# Recognizing an arginine and tryptophan surface on a JAB domain

Arginine carries a positive charge on a long, flexible stem, while tryptophan presents a broad, mostly nonpolar ring. A JAB domain-containing protein from Hyphomicrobiales sets the two side by side on loops and strands, and an 80-residue helical minibinder has to accommodate both. All structures and binding effects described here are computed, not measured in a laboratory.

Target sequence: MIVYPVGTSGQTLLFHAKVIGWFERHQQLRWWQREAGGQLFARFEGDVIHVVEATGPRRTDRRGRSSYEPDRRAEQREIDERFPLGLHFIGDWHTHPEDHPIPSYLDLRSTAEGVRRSHHVLNAFVMAIVGRVSLPSGLLISLHDGVTQHDLRPAPPAFGNPPDRG

Starting binder: MSFEELNEEEFKPESTEEAKEVFARAAEKIIKDERLREALEYLLENDPDEGFDETMEELERRYPKLARLFIKVFDFVFFR

Here is the predicted structure of the unmutated complex.
Amino acid sequence: MIVYPVGTSGQTLLFHAKVIGWFERHQQLRWWQREAGGQLFARFEGDVIHVVEATGPRRTDRRGRSSYEPDRRAEQREIDERFPLGLHFIGDWHTHPEDHPIPSYLDLRSTAEGVRRSHHVLNAFVMAIVGRVSLPSGLLISLHDGVTQHDLRPAPPAFGNPPDRG
Amino acid sequence: MSFEELNEEEFKPESTEEAKEVFARAAEKIIKDERLREALEYLLENDPDEGFDETMEELERRYPKLARLFIKVFDFVFFR
């Protein structure tokens, strides 16, 4: 699991091991590998946002070694199928053929220009960019709250702390 | 010799069929292992998610220049 505190909100973005394994499975470690990408789904539990599933890539996606274009109809079906199960669409992920990913100008521009969002209904949009270095170091997580984009830093791993009360 | 060096200016197929033929011709001359040739042909026909990485690792290890040609052909067929 990898934990990202969300600014001063008291919320935490928690990537489950299954999702991290899915990112690692698709890292572009060889020059001939294509970019992969998909959608992120979460369950909300109090102040913790549990990222429990990453979808994609799909056979109908268009994938090059430095480009990725998702199948928009497949994306909508994924969202519709998961909503009744309590799995909420919170953002997307894709890989970069670079060691430490940097958001493209288009990544930053599309979210910044898009919208004035109702921030009381949809908290934020998560963008995960997966580079070639071992995670979490190779993982760029940003969160756009409808006004500002924030690059998140992972929490340090816990070290043998004394157990707390249950 | 048995395979030609390709540069970007020489690889200009006019169709996906022509691109596949370029690879198939090179592969028939160079790769004696019929199983590997069939696996590569399957990738060019189907773009499967399974088996791609294993086949490419074998191709790159055994025939690195042909791996570069394969990727040019694959990209032309599926990602132009």

Each trial alters the parent sequence, meaning the best design so far. Swaps are always in the binder.

## The tryptophan pair and Arg65

Trial 1 swaps alanine 67 to phenylalanine and aspartate 75 to glutamine. The variant is predicted to bind far more weakly than the parent sequence, with no reliable placement. Ala67 grazes target Trp31, and Asp75 forms a salt bridge with target Arg65. Crowding or lost charge could be responsible.

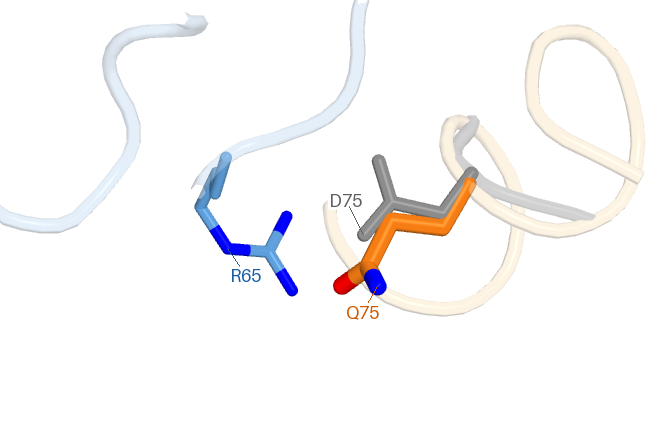
Aspartate 75 (gray) to glutamine (orange), overlaid on the earlier pose beside target Arg65 (blue). These views use one predicted model apiece and draw its polar contacts as dashes; the description keeps to bonds found in a majority of the models.

Trial 2 swaps aspartate 53 and methionine 56 to arginine, and isoleucine 71 to aspartate. Modelled binding is severely impaired, and no dependable complex forms. All three original residues lie against target Trp32, so the swaps probably put charge where nonpolar contact is needed.

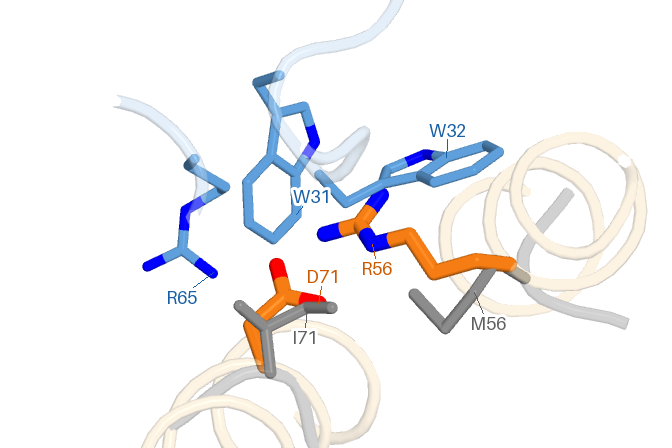
Isoleucine 71 to aspartate and methionine 56 to arginine, overlaid on the earlier pose with target Trp31, Trp32 and Arg65.

Trial 3 swaps phenylalanine 52 to tyrosine, aspartate 53 to serine and glutamate 57 to glutamine. The binder is expected to hold less firmly, and its position is uncertain. The originals all touch target Trp32, while Asp53 hydrogen-bonds to target Gln33 and Glu57 pairs with target Arg30. Removing acids may weaken attraction to this basic surface.

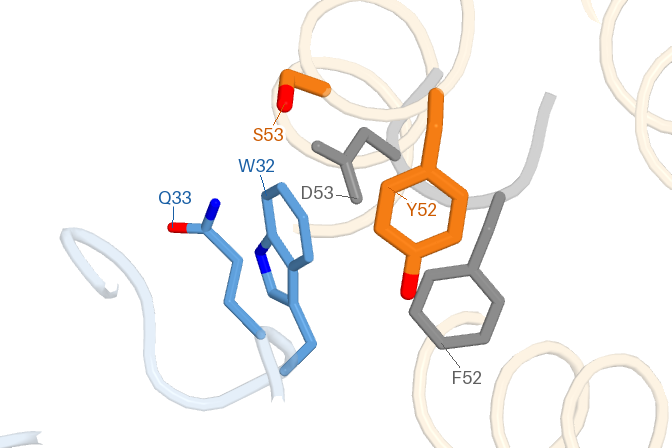
Phenylalanine 52 to tyrosine and aspartate 53 to serine, with target Trp32 and Gln33.

## The binder loop and its neighboring helices

Trial 4 swaps aspartate 47 to asparagine, proline 48 to aspartate and aspartate 75 to glutamate. Predicted affinity increases, and this becomes the parent sequence. Position 47 gives up its salt bridge with target Arg34, but Asp48 forms one with target Arg59, whereas proline only brushed Arg34. Glu75 keeps the bridge to target Arg65. The relocated loop charge may help, though no swap is tested alone.

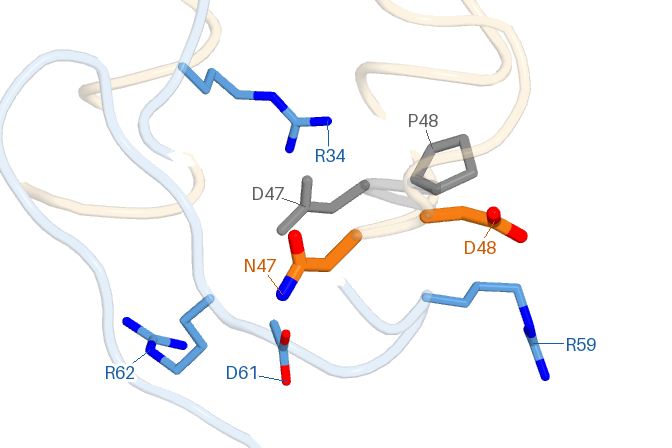
Aspartate 47 to asparagine and proline 48 to aspartate near target Arg34 and Arg59, with the old binder overlaid on the new pose.

Trial 5 swaps aspartate 49 to arginine, phenylalanine 52 to leucine and glutamate 75 to isoleucine. This leaves the computed hold far looser, with no settled arrangement. In the parent sequence, Asp49 pairs with target Arg34 and Arg63, Glu75 with target Arg65, and Phe52 rests on target Trp32 and Arg34. Lost salt bridges and new repulsion are plausible causes.

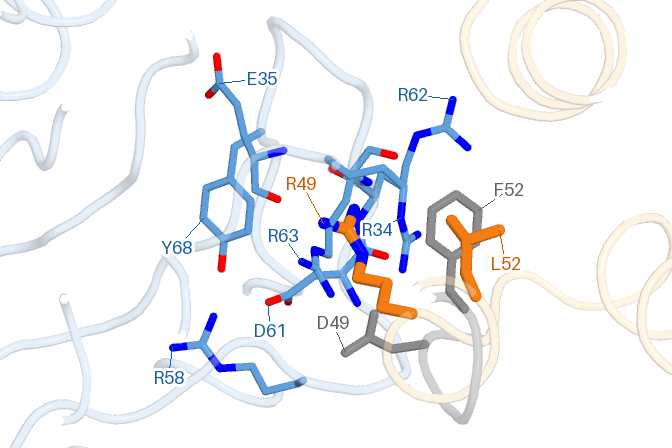
Aspartate 49 to arginine and phenylalanine 52 to leucine, overlaid on the earlier pose near target Arg34 and Arg63.

Trial 6 swaps glutamate 50 to tryptophan and glutamate 60 to valine. The binder is predicted to grip about as tightly as the parent sequence, which is retained. Neither residue at 50 makes lasting contact. Val60 loses glutamate's salt bridge to target Arg30 and hydrogen bonds to target Trp31 and Trp32, yet still touches both tryptophans. Nonpolar contact apparently suffices here.

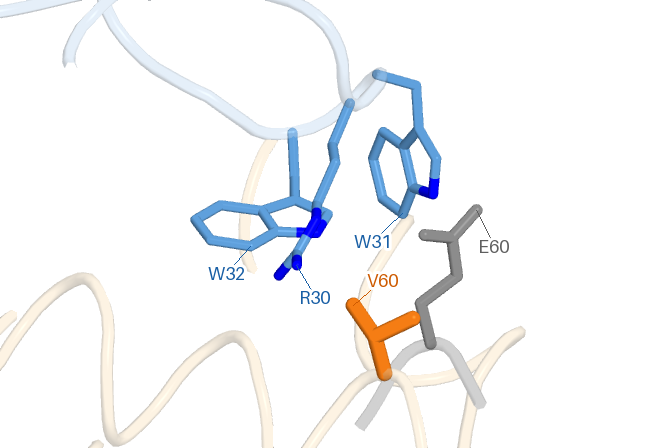
Glutamate 60 to valine, with target Arg30, Trp31 and Trp32.

Trial 7 swaps phenylalanine 3 to aspartate, aspartate 49 to asparagine and phenylalanine 74 to tyrosine. The variant is predicted to bind tighter and becomes the parent sequence. Position 49 trades its salt bridges for hydrogen bonds to target Arg34 and the backbone of target Arg58, Arg59 and Asp61. An amide can donate as well as accept hydrogen bonds, which may suit this loop. Tyr74 hydrogen-bonds to Arg34 where phenylalanine simply lay against it, and position 3 makes no steady contact. The credit cannot be divided.

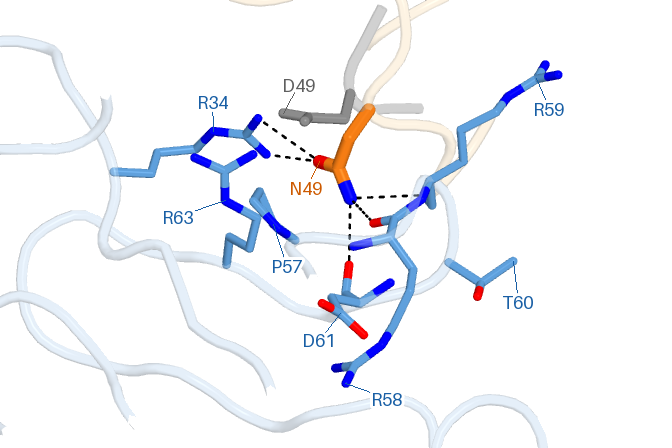
Aspartate 49 to asparagine, with target Arg34, Arg58, Arg59 and Asp61.

## The faces of helices 3 and 4

Trial 8 swaps asparagine 47 to aspartate, glutamate 75 to arginine and phenylalanine 79 to leucine. Modelled binding is greatly impaired, without a trustworthy placement. Asn47 barely reaches the target, but Glu75 pairs with target Arg65 and Phe79 covers target Arg62, Arg63 and Gly64. Charge reversal and loss of the ring may both hurt.

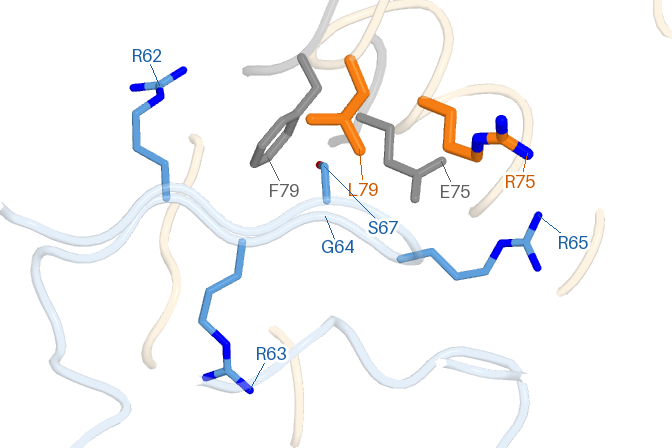
Phenylalanine 79 to leucine and glutamate 75 to arginine, with target Arg62 through Arg65.

Trial 9 swaps aspartate 53 to asparagine and isoleucine 71 to arginine. The binder is expected to hold far less firmly and finds no clear position. Asp53 touches target Trp32, while Ile71 nestles among target Trp31, Trp32 and Arg65, where a long cation probably meets crowding and repulsion.

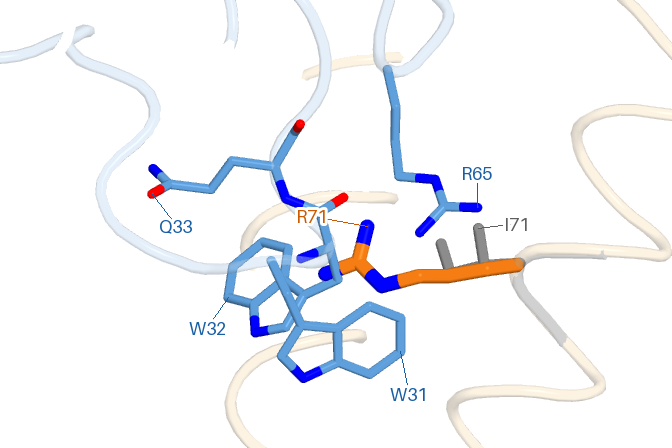
Isoleucine 71 to arginine, overlaid on the earlier pose with target Trp31, Trp32 and Arg65.

Trial 10 swaps tyrosine 42 to histidine and glutamate 57 to lysine. Predicted affinity stays about level, and neither swap is kept. Position 42 loses a glancing contact with target Arg59. Lys57 cannot form the salt bridge to target Arg30 but lies along it and target Trp32, suggesting that the side chain's stem matters more than its charge.

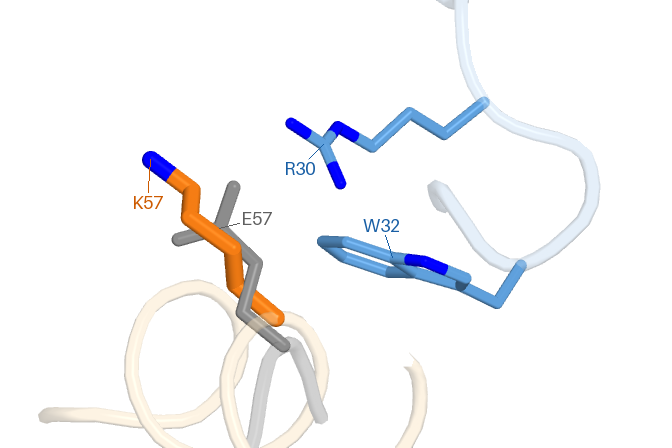
Glutamate 57 to lysine, with target Arg30 and Trp32.

Trial 11 swaps asparagine 47 to methionine and phenylalanines 52 and 79 to leucine. This leaves the computed hold much looser. Met47 remains peripheral and Leu52 still meets target Arg34, but Leu79 no longer covers target Gly64. Binder Asp48 also loses its salt bridge, and Asn49 part of its backbone bonding. The flat rings may help seat the whole interface.

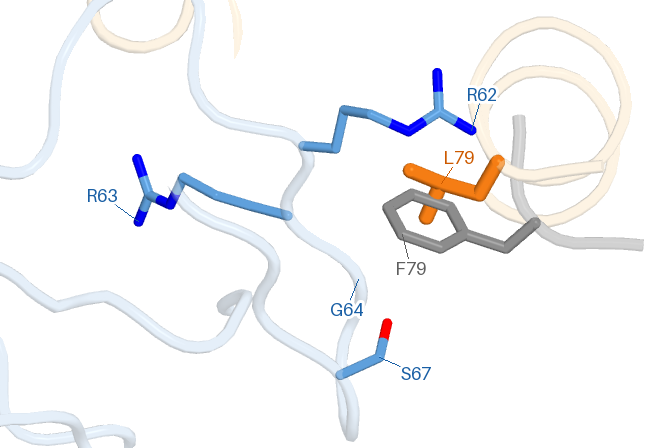
Phenylalanine 79 to leucine, with target Arg62, Arg63, Gly64 and Ser67.

Trial 12 swaps isoleucine 71 to threonine, tyrosine 74 to tryptophan and phenylalanine 78 to aspartate. The binder is predicted to grip far more loosely. Thr71 loses touch with target Trp32, Trp74 meets target Arg34 without tyrosine's hydrogen bond, and position 78 loses its backbone hydrogen bond to target Arg62. Binder Phe79 also leaves target Arg62 and Arg63, so the damage seems spread along helix 4.

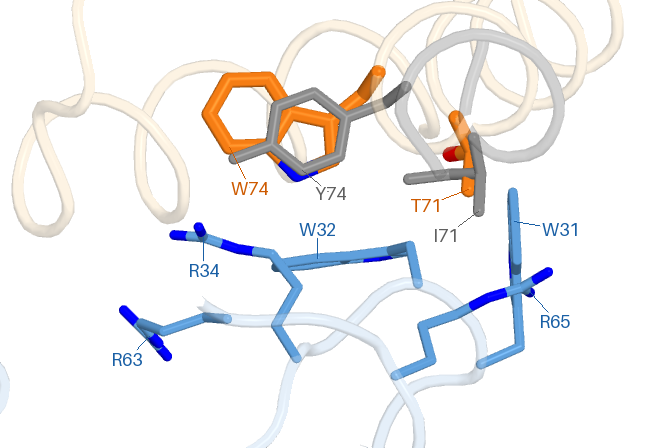
Isoleucine 71 to threonine and tyrosine 74 to tryptophan, with target Trp31, Trp32, Arg34 and Arg65.

## Around Trp31 and Trp32

Trial 13 swaps asparagine 47 to aspartate, aspartate 53 to glutamate and methionine 56 to phenylalanine. Modelled binding is sharply impaired, and no convincing complex emerges. Asn47 is marginal, whereas Asp53 and Met56 sit against target Trp32, where larger replacements may not fit.

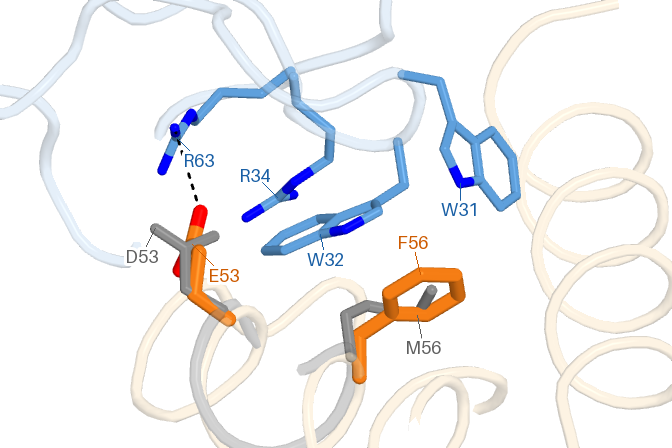
Aspartate 53 to glutamate and methionine 56 to phenylalanine, with target Trp31, Trp32 and Arg34.

Trial 14 swaps methionine 56 to tryptophan and alanine 67 to glycine. The binder is expected to hold much less firmly, its placement unresolved. A rigid ring may crowd target Trp32 where flexible methionine fits. Glycine removes the methyl group touching target Trp31 and may destabilize the helix.

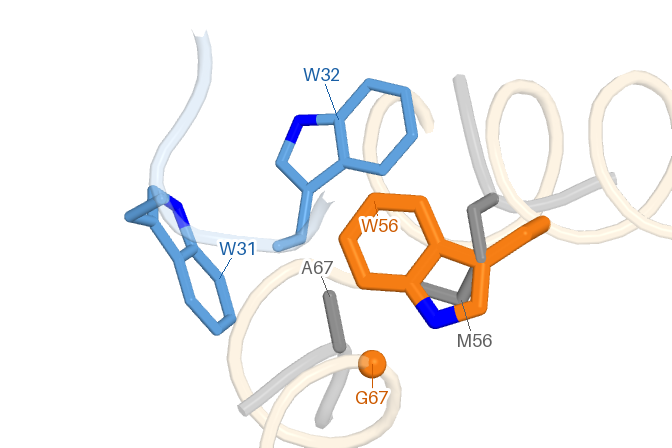
Methionine 56 to tryptophan and alanine 67 to glycine, with target Trp31 and Trp32.

Trial 15 swaps glutamate 57 to methionine, glutamate 60 to valine and isoleucine 71 to tyrosine. Predicted affinity falls steeply. The tryptophan contacts persist, and Tyr71 adds a hydrogen bond to the backbone of target Trp32. However, neither 57 nor 60 now pairs with target Arg30, and binder Glu75 loses its bridge to target Arg65. Tyrosine's bulk or the joint loss of acids could explain the fall.

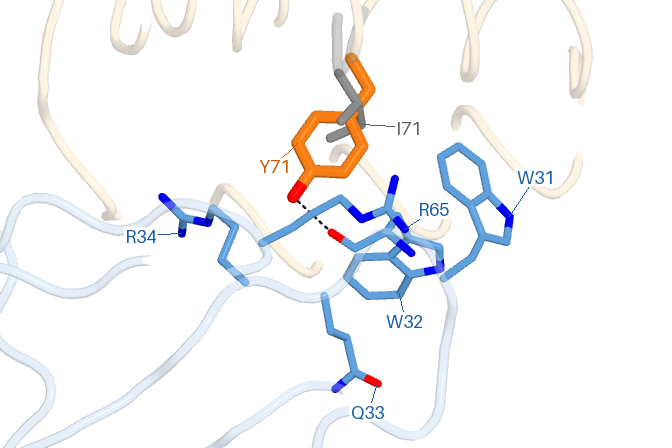
Isoleucine 71 to tyrosine, with target Trp31, Trp32 and Arg65.

Trial 16 swaps asparagine 49 to phenylalanine, aspartate 53 to methionine and glutamate 57 to isoleucine. This leaves the computed hold far looser, with no reliable geometry. Phenylalanine cannot reproduce Asn49's side-chain hydrogen bonds, and the acids beside target Trp32 disappear. Extra nonpolar surface seems a poor substitute.

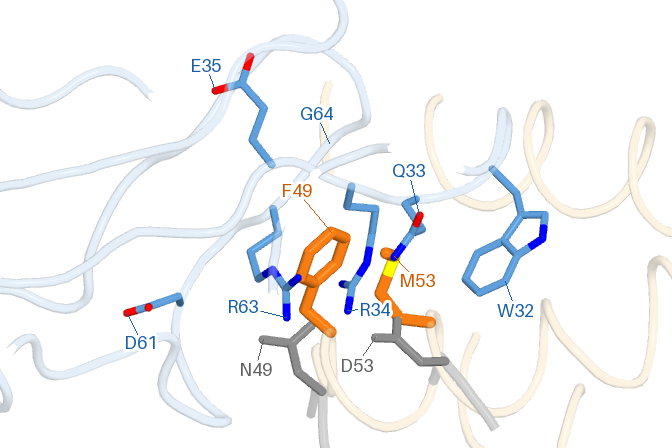
Asparagine 49 to phenylalanine and aspartate 53 to methionine, overlaid on the earlier pose near target Trp32, Arg34 and Asp61.

Trial 17 swaps glutamate 50 to aspartate, glutamate 57 to alanine and alanine 67 to arginine. The binder is predicted to grip more loosely, in a different pose. Positions 50 and 57 lose their bridges to target Arg59 and Arg30, and position 67 leaves target Trp31 to pair with target Asp151. Arginine may be too large for alanine's place.

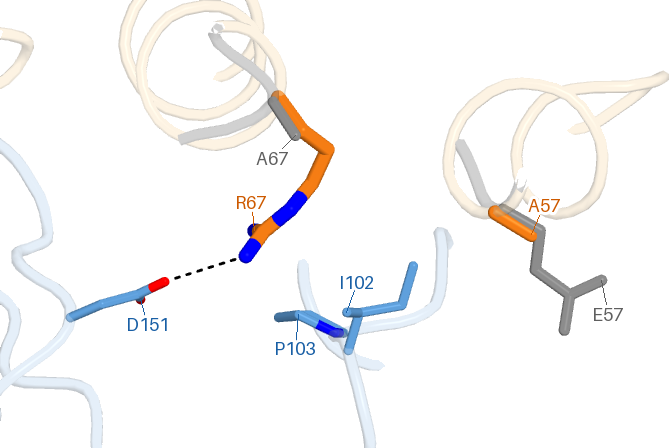
Alanine 67 to arginine and glutamate 57 to alanine near target Ile102, Pro103 and Asp151, with the old binder overlaid on the new pose.

Trial 18 swaps leucine 43 to tyrosine and glutamate 60 to valine. The variant is predicted to bind tighter and becomes the parent sequence. Position 43 makes no steady contact either way, and Val60 again sheds polar bonds while touching both target tryptophans. Binder Asp53 gains a bridge to target Arg34 and Phe79 reaches target Ser67, although Ile71 leaves target Trp32. Since Val60 also appears in neutral and weaker variants, its contacts alone do not explain the gain.

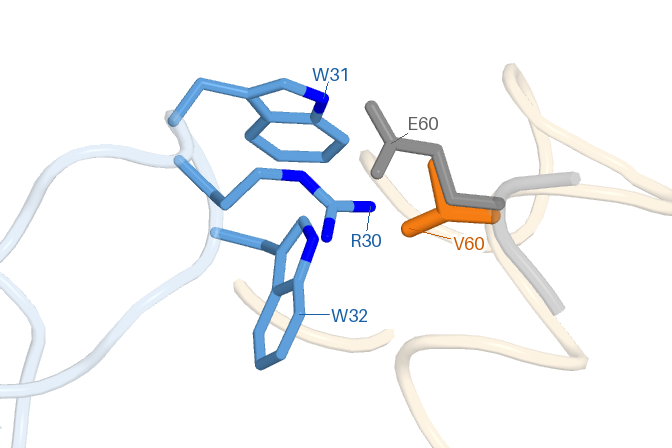
Glutamate 60 to valine, beside target Arg30, Trp31 and Trp32.

## The whole interface

The best design carries the swaps of trials 4, 7 and 18. It has a confidently modelled interface and is predicted to bind far better than the start.

Final binder: MSDEELNEEEFKPESTEEAKEVFARAAEKIIKDERLREALEYYLENNDNEGFDETMEELVRRYPKLARLFIKVYEFVFFR

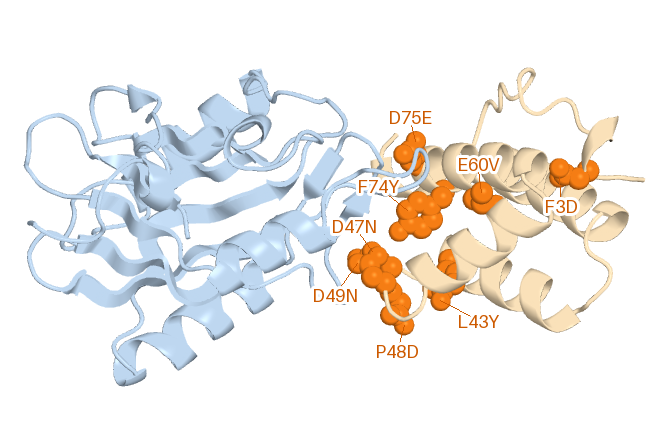
The final complex, with the target pale blue, the binder pale orange and side chains that differ from the start as orange spheres.

The predictions favor a polar binder loop, with Asp48 pairing with target Arg59 and Asn49 bonding to the nearby target backbone. They favor an acid at 75 for target Arg65, Phe52, Asp53 and Tyr74 around target Arg34, and Phe79 across the target strand at Arg62 to Gly64. Near the target's tryptophans and Arg65, they favor modest nonpolar side chains: Met56, Val60, Ala67 and Ile71. The acid at either 57 or 60 appears dispensable if packing remains.

Because the swaps come in groups, the cautions are inferences. The predictions argue against arginine at 49 or 75, bulky residues at 56 or 67, charged or polar residues at 71, and leucine in place of the rings at 52 and 79.